The starting design was a 64-residue minibinder, modelled against protein-L-isoaspartate O-methyltransferase from Pseudomonas. It lay across a patch of target strands and the loops beside them, making contact mainly through its first helix and the end of its third.

Target sequence: MTSQRTRERLIQRLCEEGISNQRVLDVIRKTPRHLFVDEALAHRAYEDTALPIGHNQTISQPYMVARMSELLLAAGPLDKVMEIGTGSGYQTAVLAQLVERVFSVERIKVLQDRAKERLVELNLRNVVFRWGDGWEGWPALAPYNGIIVTAVATDVPQALLDQLAPGGRLVIPVGSGEVQQLMLIIREENGFSRHVLGAVRFVPLLNGPIA

Starting binder sequence: PPELDKDDIESIVDFLMNYYGYNANDKGKVRLPGSDEYKSKEELRKEMLENKEIAEKHADWFKQ

Along the binder's first helix, Asp8 formed a salt bridge with target Arg130 and a hydrogen bond to target Trp138. Binder Ser11 rested against that same tryptophan and hydrogen-bonded to the backbone of target Phe129. Further on, binder Asp14 paired with target Lys116, and binder Phe15 covered target Val127 and Val128. In the following loop, binder Tyr22 reached target Val120 and Arg125.

At the binder's C-terminus, Phe62 lay against a hydrophobic group of target residues, Phe103, Val128 and Leu141, while backbone hydrogen bonds tied this end of the chain to target Lys80 and Arg101. Near the other terminus, binder Pro2 met target Pro139. The structures and binding effects described here, however reasonable they look, were computed rather than measured.

## Variant 1: D7L

Replacing Asp7 in the binder's first helix with leucine was predicted to be very harmful. The aspartate had only grazed target Arg130, yet the leucine variant could not be placed on the target with confidence. So slight a contact does not explain so large a loss. One possibility is that a negative charge near the arginine helped even without a salt bridge. The starting design remained the incumbent, the best design so far.

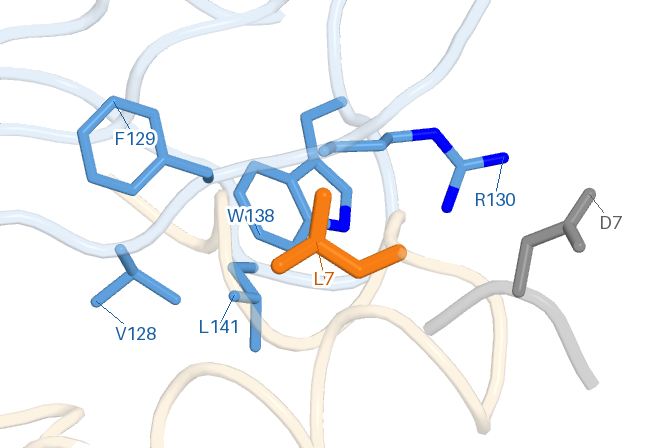
D7L laid onto the earlier design's pose, with the old side chain in gray, the new one in orange and target residues, including Arg130 and Trp138, in blue. Dashes in these pictures mark polar contacts in a single prediction; the discussion ignores those that don't recur across predictions.

## Variant 2: D8G

At the next position of the helix, D8G was also predicted to be strongly harmful and was set aside. Binder Asp8 had engaged both target Arg130 and Trp138, and with glycine no reliable binding arrangement emerged. A carboxylate suits this spot because it can pair with an arginine while accepting a hydrogen bond from a tryptophan. Glycine has no side chain to do either, and its flexibility may also have weakened the helix.

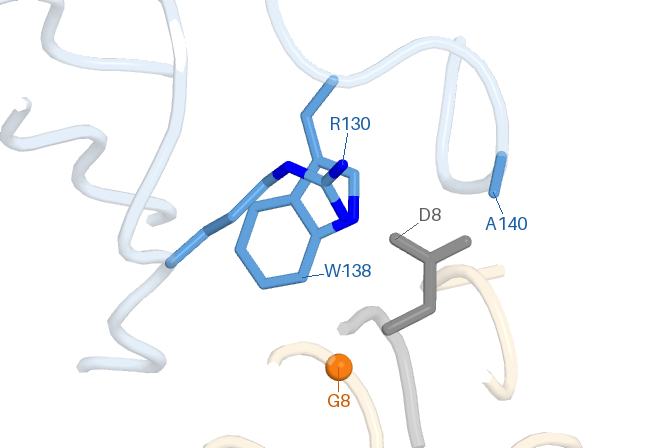
D8G laid onto the earlier design's pose, beside target Arg130, Trp138 and Ala140.

## Variant 3: W61E

The change W61E, in the binder's third helix, was predicted to do severe harm, so the tryptophan stayed. Trp61 had made a backbone hydrogen bond to target Arg101, whereas the glutamate variant had no dependable position on the target. Glutamate retains the same backbone groups, so that bond alone does not account for the result. The large aromatic ring may have supported the binder's own fold and helped to present neighbouring Phe62.

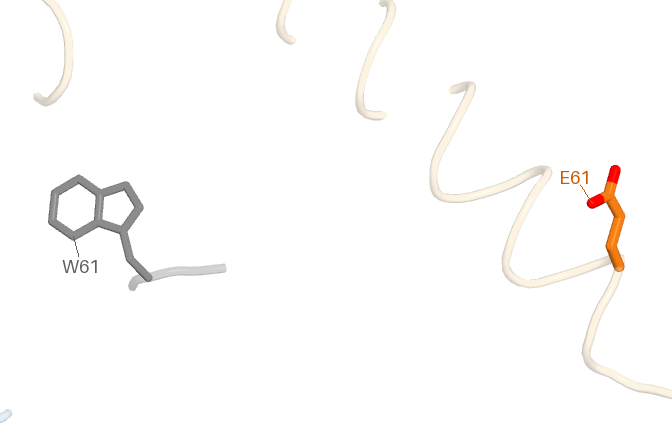
W61E laid onto the earlier design's pose, with no target residue close enough to be drawn.

## Variant 4: W61D

Aspartate at the same binder position, W61D, was likewise predicted to be very harmful and was rejected. The model again became too uncertain to say whether the backbone bond to target Arg101 survived. Aspartate is a poor helix former, but glutamate is a good one and had fared similarly. Loss of the ring or introduction of a negative charge was therefore the likelier cause, though these variants could not separate the two.

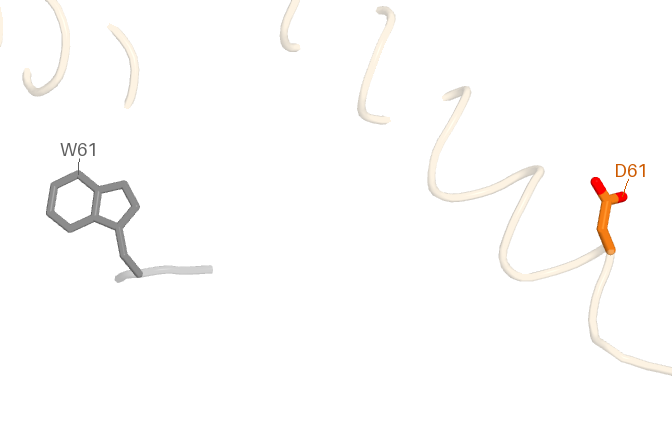
W61D laid onto the earlier design's pose, where no target residue lies near enough to appear.

## Variant 5: D5G

In the binder's N-terminal loop, D5G was predicted to be harmless, ranking about level with the incumbent. Asp5 had made only marginal contact with target Arg130, and glycine made no lasting contact with the target. Unlike Asp8, which was firmly paired with the same arginine, this acid apparently contributed little in the starting design. With no gain, the change was not carried forward.

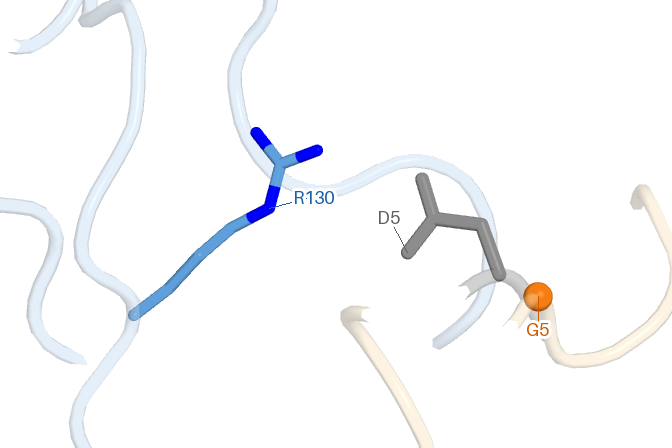
D5G in close-up with target Arg130.

## Variant 6: Y19F

Removing the hydroxyl from Tyr19, late in the binder's first helix, was predicted to be neutral. Tyrosine and phenylalanine each just brushed target Arg125, which suggested that the hydroxyl had no important role there. The variant also lost the hydrogen bond from binder Tyr22 to the backbone of target Val120, at no evident cost. The incumbent stayed as it was.

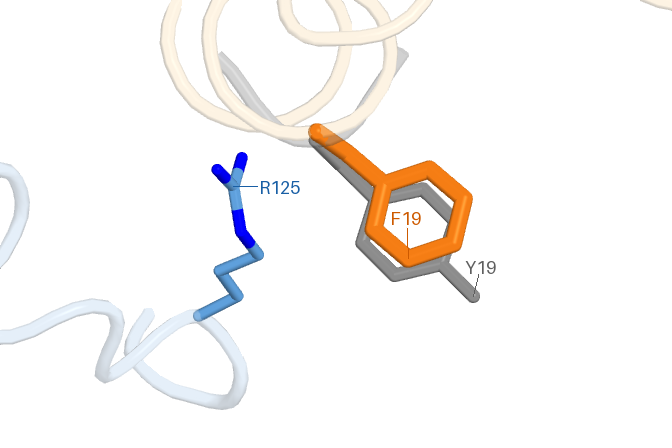
Y19F beside target Arg125.

## Variant 7: Y22P

The change Y22P, in the loop after the binder's first helix, was predicted to be very helpful, and this variant became the incumbent. Tyr22 had hydrogen-bonded to the backbone of target Val120 and leaned against target Arg125. Proline gave up the bond but kept the contact with the arginine. Elsewhere, binder Asn18 gained backbone and side-chain hydrogen bonding to target Arg125, and binder Phe15 extended its packing to target Asn126.

Proline restricts the shapes a backbone can adopt, and it may have settled the loop so that the adjoining helix fitted the target more closely. On that reading, the benefit came through the binder's shape and the contacts of other residues.

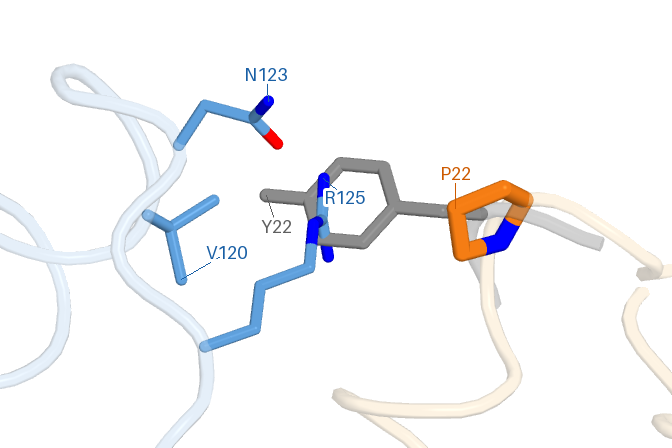
Y22P with target Val120, Asn123 and Arg125.

## Variant 8: K63W

Made on the incumbent that now carried Pro22, K63W was predicted to be harmful and was dropped. Lys63, at the end of the binder's third helix, had rested against target Leu141. Tryptophan kept that contact and added a hydrogen bond to the backbone of target Ala140, so the contacts alone did not explain the decline. The rigid ring may have fitted less comfortably than a flexible chain, or the positive charge may have mattered.

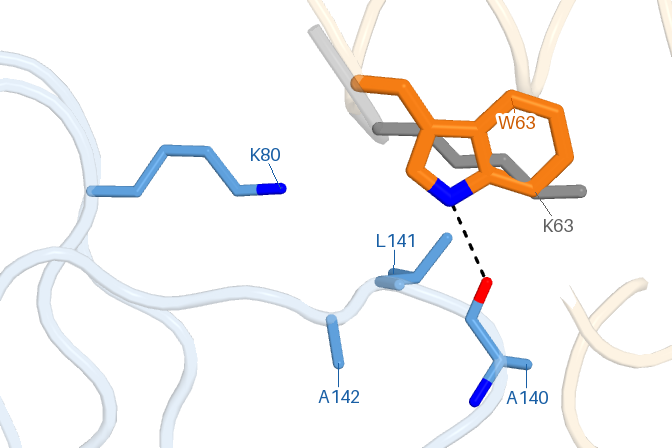
K63W among target Lys80, Ala140, Leu141 and Ala142.

## Variant 9: D8I

Isoleucine in place of binder Asp8 was predicted to be highly harmful, and the aspartate was retained. Where the incumbent had a salt bridge to target Arg130 and a hydrogen bond to target Trp138, this variant gave no trustworthy complex. Isoleucine supplies the bulk that glycine lacks, but it cannot make either interaction. Taken together, the two replacements pointed to the carboxylate as the feature needed, although neither residue is ideal in a helix.

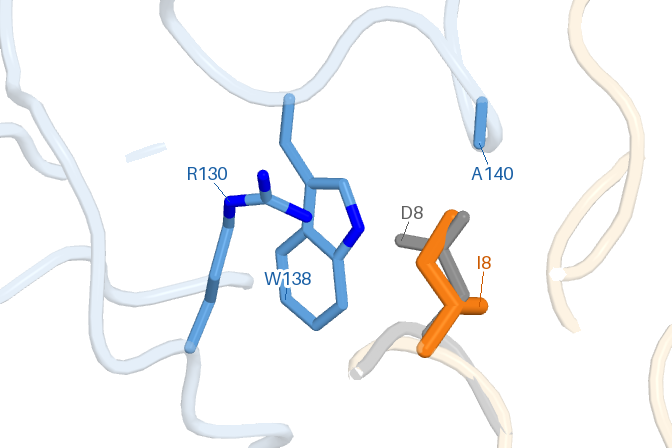
D8I near target Arg130, Trp138 and Ala140.

## Variant 10: S11F

The prediction for S11F, in the binder's first helix, was one of severe harm, leaving the incumbent in place. Ser11 had been close enough to hydrogen-bond to the backbone of target Phe129 while touching target Trp138. With phenylalanine, the binder found no convincing seat. A serine that reaches the backbone of a target strand leaves little spare room, so the ring probably crowded the interface as well as removing the hydroxyl.

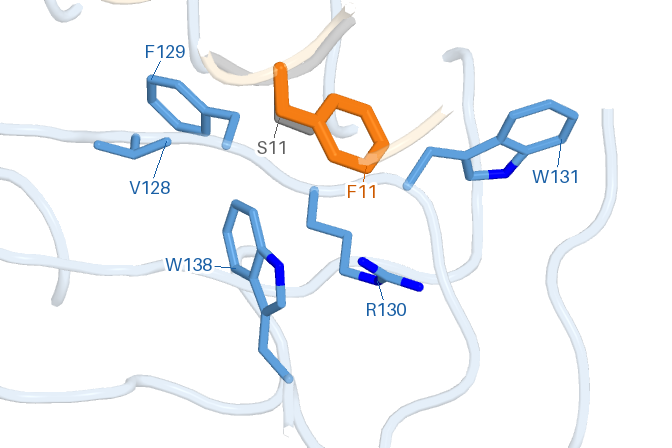
S11F with target Val128, Phe129, Arg130, Trp131 and Trp138.

## Variant 11: I12V

The conservative change I12V, also in the binder's first helix, was predicted to be harmful and was not kept. Neither isoleucine nor valine made persistent contact with the target, so the interface offered no direct explanation. Valine is one carbon smaller and less favorable in a helix, and it may have loosened the internal packing that held this part of the binder in position.

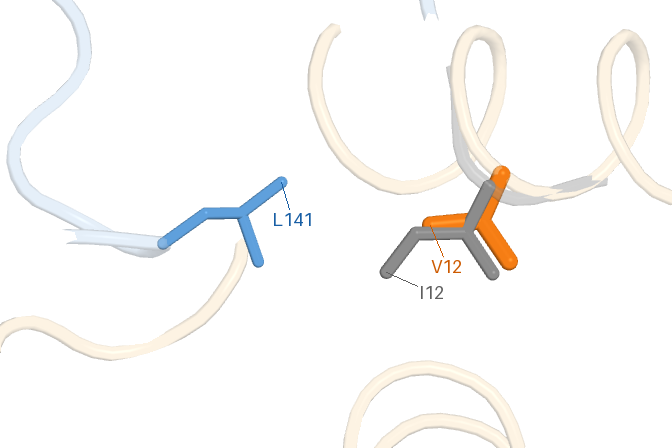
I12V shown with target Leu141.

## Variant 12: L4Q

Exchanging Leu4 for glutamine in the binder's N-terminal loop was predicted to be very harmful, and the incumbent stood. Leucine had lightly touched target Ala140 and Leu141, while glutamine made a similarly faint contact with target Arg130. The larger losses were nearby. In the incumbent, binder Pro2 lay against target Pro139 and Ala140, and binder Asp5 had come to form a salt bridge with target Arg130. All of these contacts disappeared, suggesting that the hydrophobic leucine had positioned the whole segment.

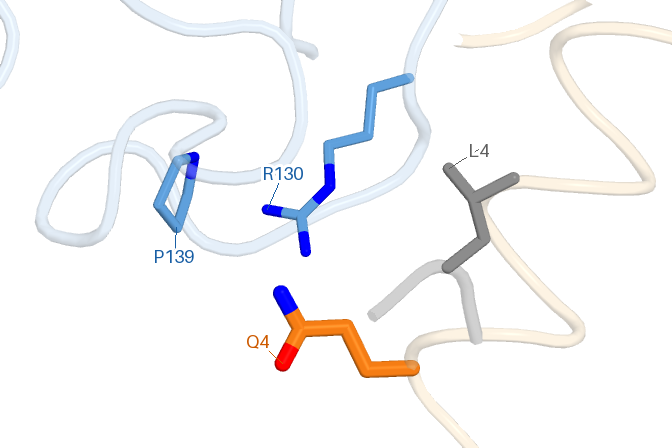
L4Q with the old binder laid onto the new pose, near target Arg130 and Pro139.

## Variant 13: K63R

At the end of the binder's third helix, K63R was predicted to be helpful, and it joined Y22P in a new incumbent. Arginine preserved the lysine's packing against target Leu141. It also made a backbone hydrogen bond to target Lys80 and a hydrogen bond to the backbone of target Ala140, although binder Pro2 lost its own contact with that alanine.

Tryptophan had also bonded to target Ala140 and had ranked worse, so that bond was not sufficient in itself. Arginine probably suited the site because it offered far-reaching hydrogen-bond donors while remaining flexible and positively charged.

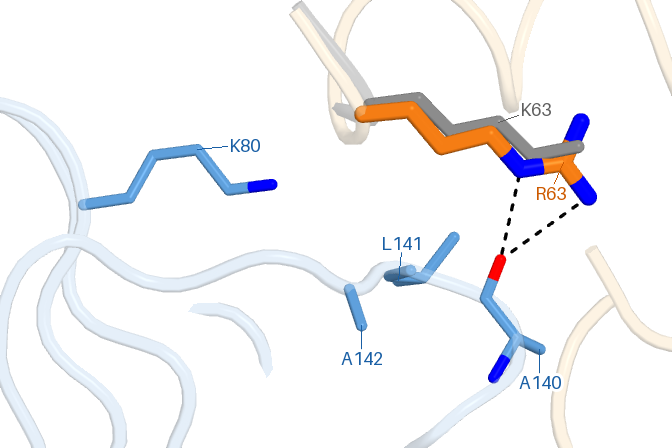
K63R among target Lys80, Ala140, Leu141 and Ala142.

## Variant 14: P2V

Near the binder's N-terminus, P2V was predicted to be harmless but brought no advantage, and it was not adopted. Proline had lain against target Pro139, and valine reached both that residue and target Ala140. Either small nonpolar side chain seemed adequate for this target loop, and the broader contact made no clear difference.

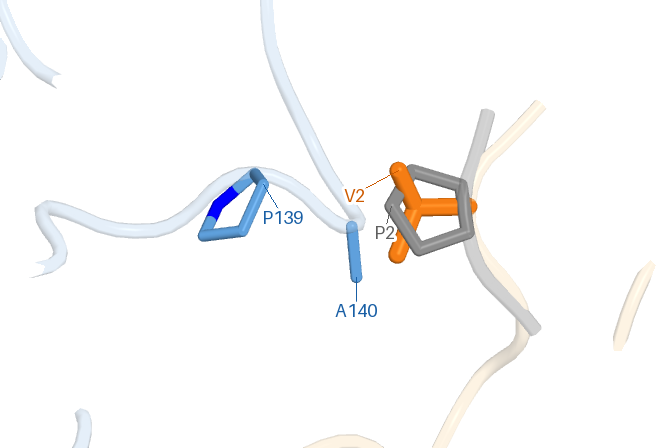
P2V beside target Pro139 and Ala140.

## Variant 15: Y19K

Lysine at position 19 of the binder's first helix was predicted to be essentially neutral, so the incumbent was unchanged. Tyr19 by now sat against target Arg125, whereas lysine only skimmed it. Neither the looser contact nor a positive charge near the arginine carried an evident penalty. Along with Y19F, this suggested a tolerant position at the edge of the interface.

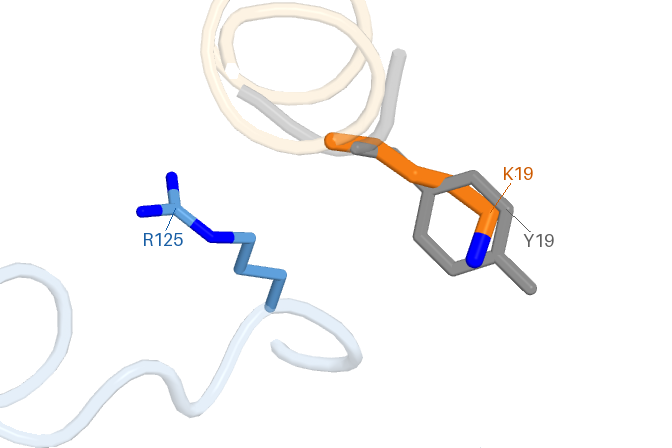
Y19K beside target Arg125.

## The final design and what the target favored

The best design overall carried Y22P/K63R. It ranked far above the starting design, and its interface was predicted with confidence.

Final binder sequence: PPELDKDDIESIVDFLMNYYGPNANDKGKVRLPGSDEYKSKEELRKEMLENKEIAEKHADWFRQ

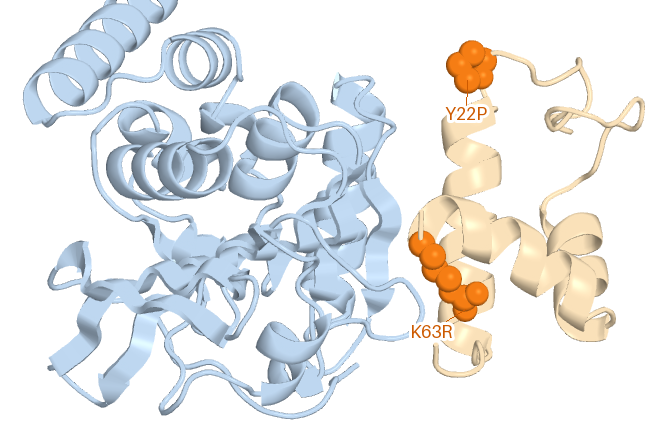
The whole final complex, with the target in pale blue, the binder in pale orange and the side chains changed by Y22P/K63R as orange spheres.

The predictions favored a binder whose first helix matched the target strand from Val127 to Arg130. This called for an aspartate at binder position 8, facing target Arg130 and Trp138, and a small hydrogen-bonding serine at position 11, against the strand's backbone. Binder Asp14 paired with target Lys116, and binder Phe15 and Phe62 covered the hydrophobic surface around target Val128, although no variant tested those positions.

On either side of this core, the predictions favored proline at binder position 22, accompanied by hydrogen bonding from binder Asn18 to target Arg125, and arginine at binder position 63, beside target Ala140 and Leu141. Binder positions 2 and 19 tolerated the replacements tried. So did position 5, but it was tested only before its salt bridge had formed.

The predictions argued against removing the binder's acid at position 7 or 8, placing a bulky aromatic residue at 11 or 63, and substituting an acid for Trp61. They also favored keeping binder Leu4 and Ile12, hydrophobic residues that touched the target little or not at all but probably held the contacting residues in place.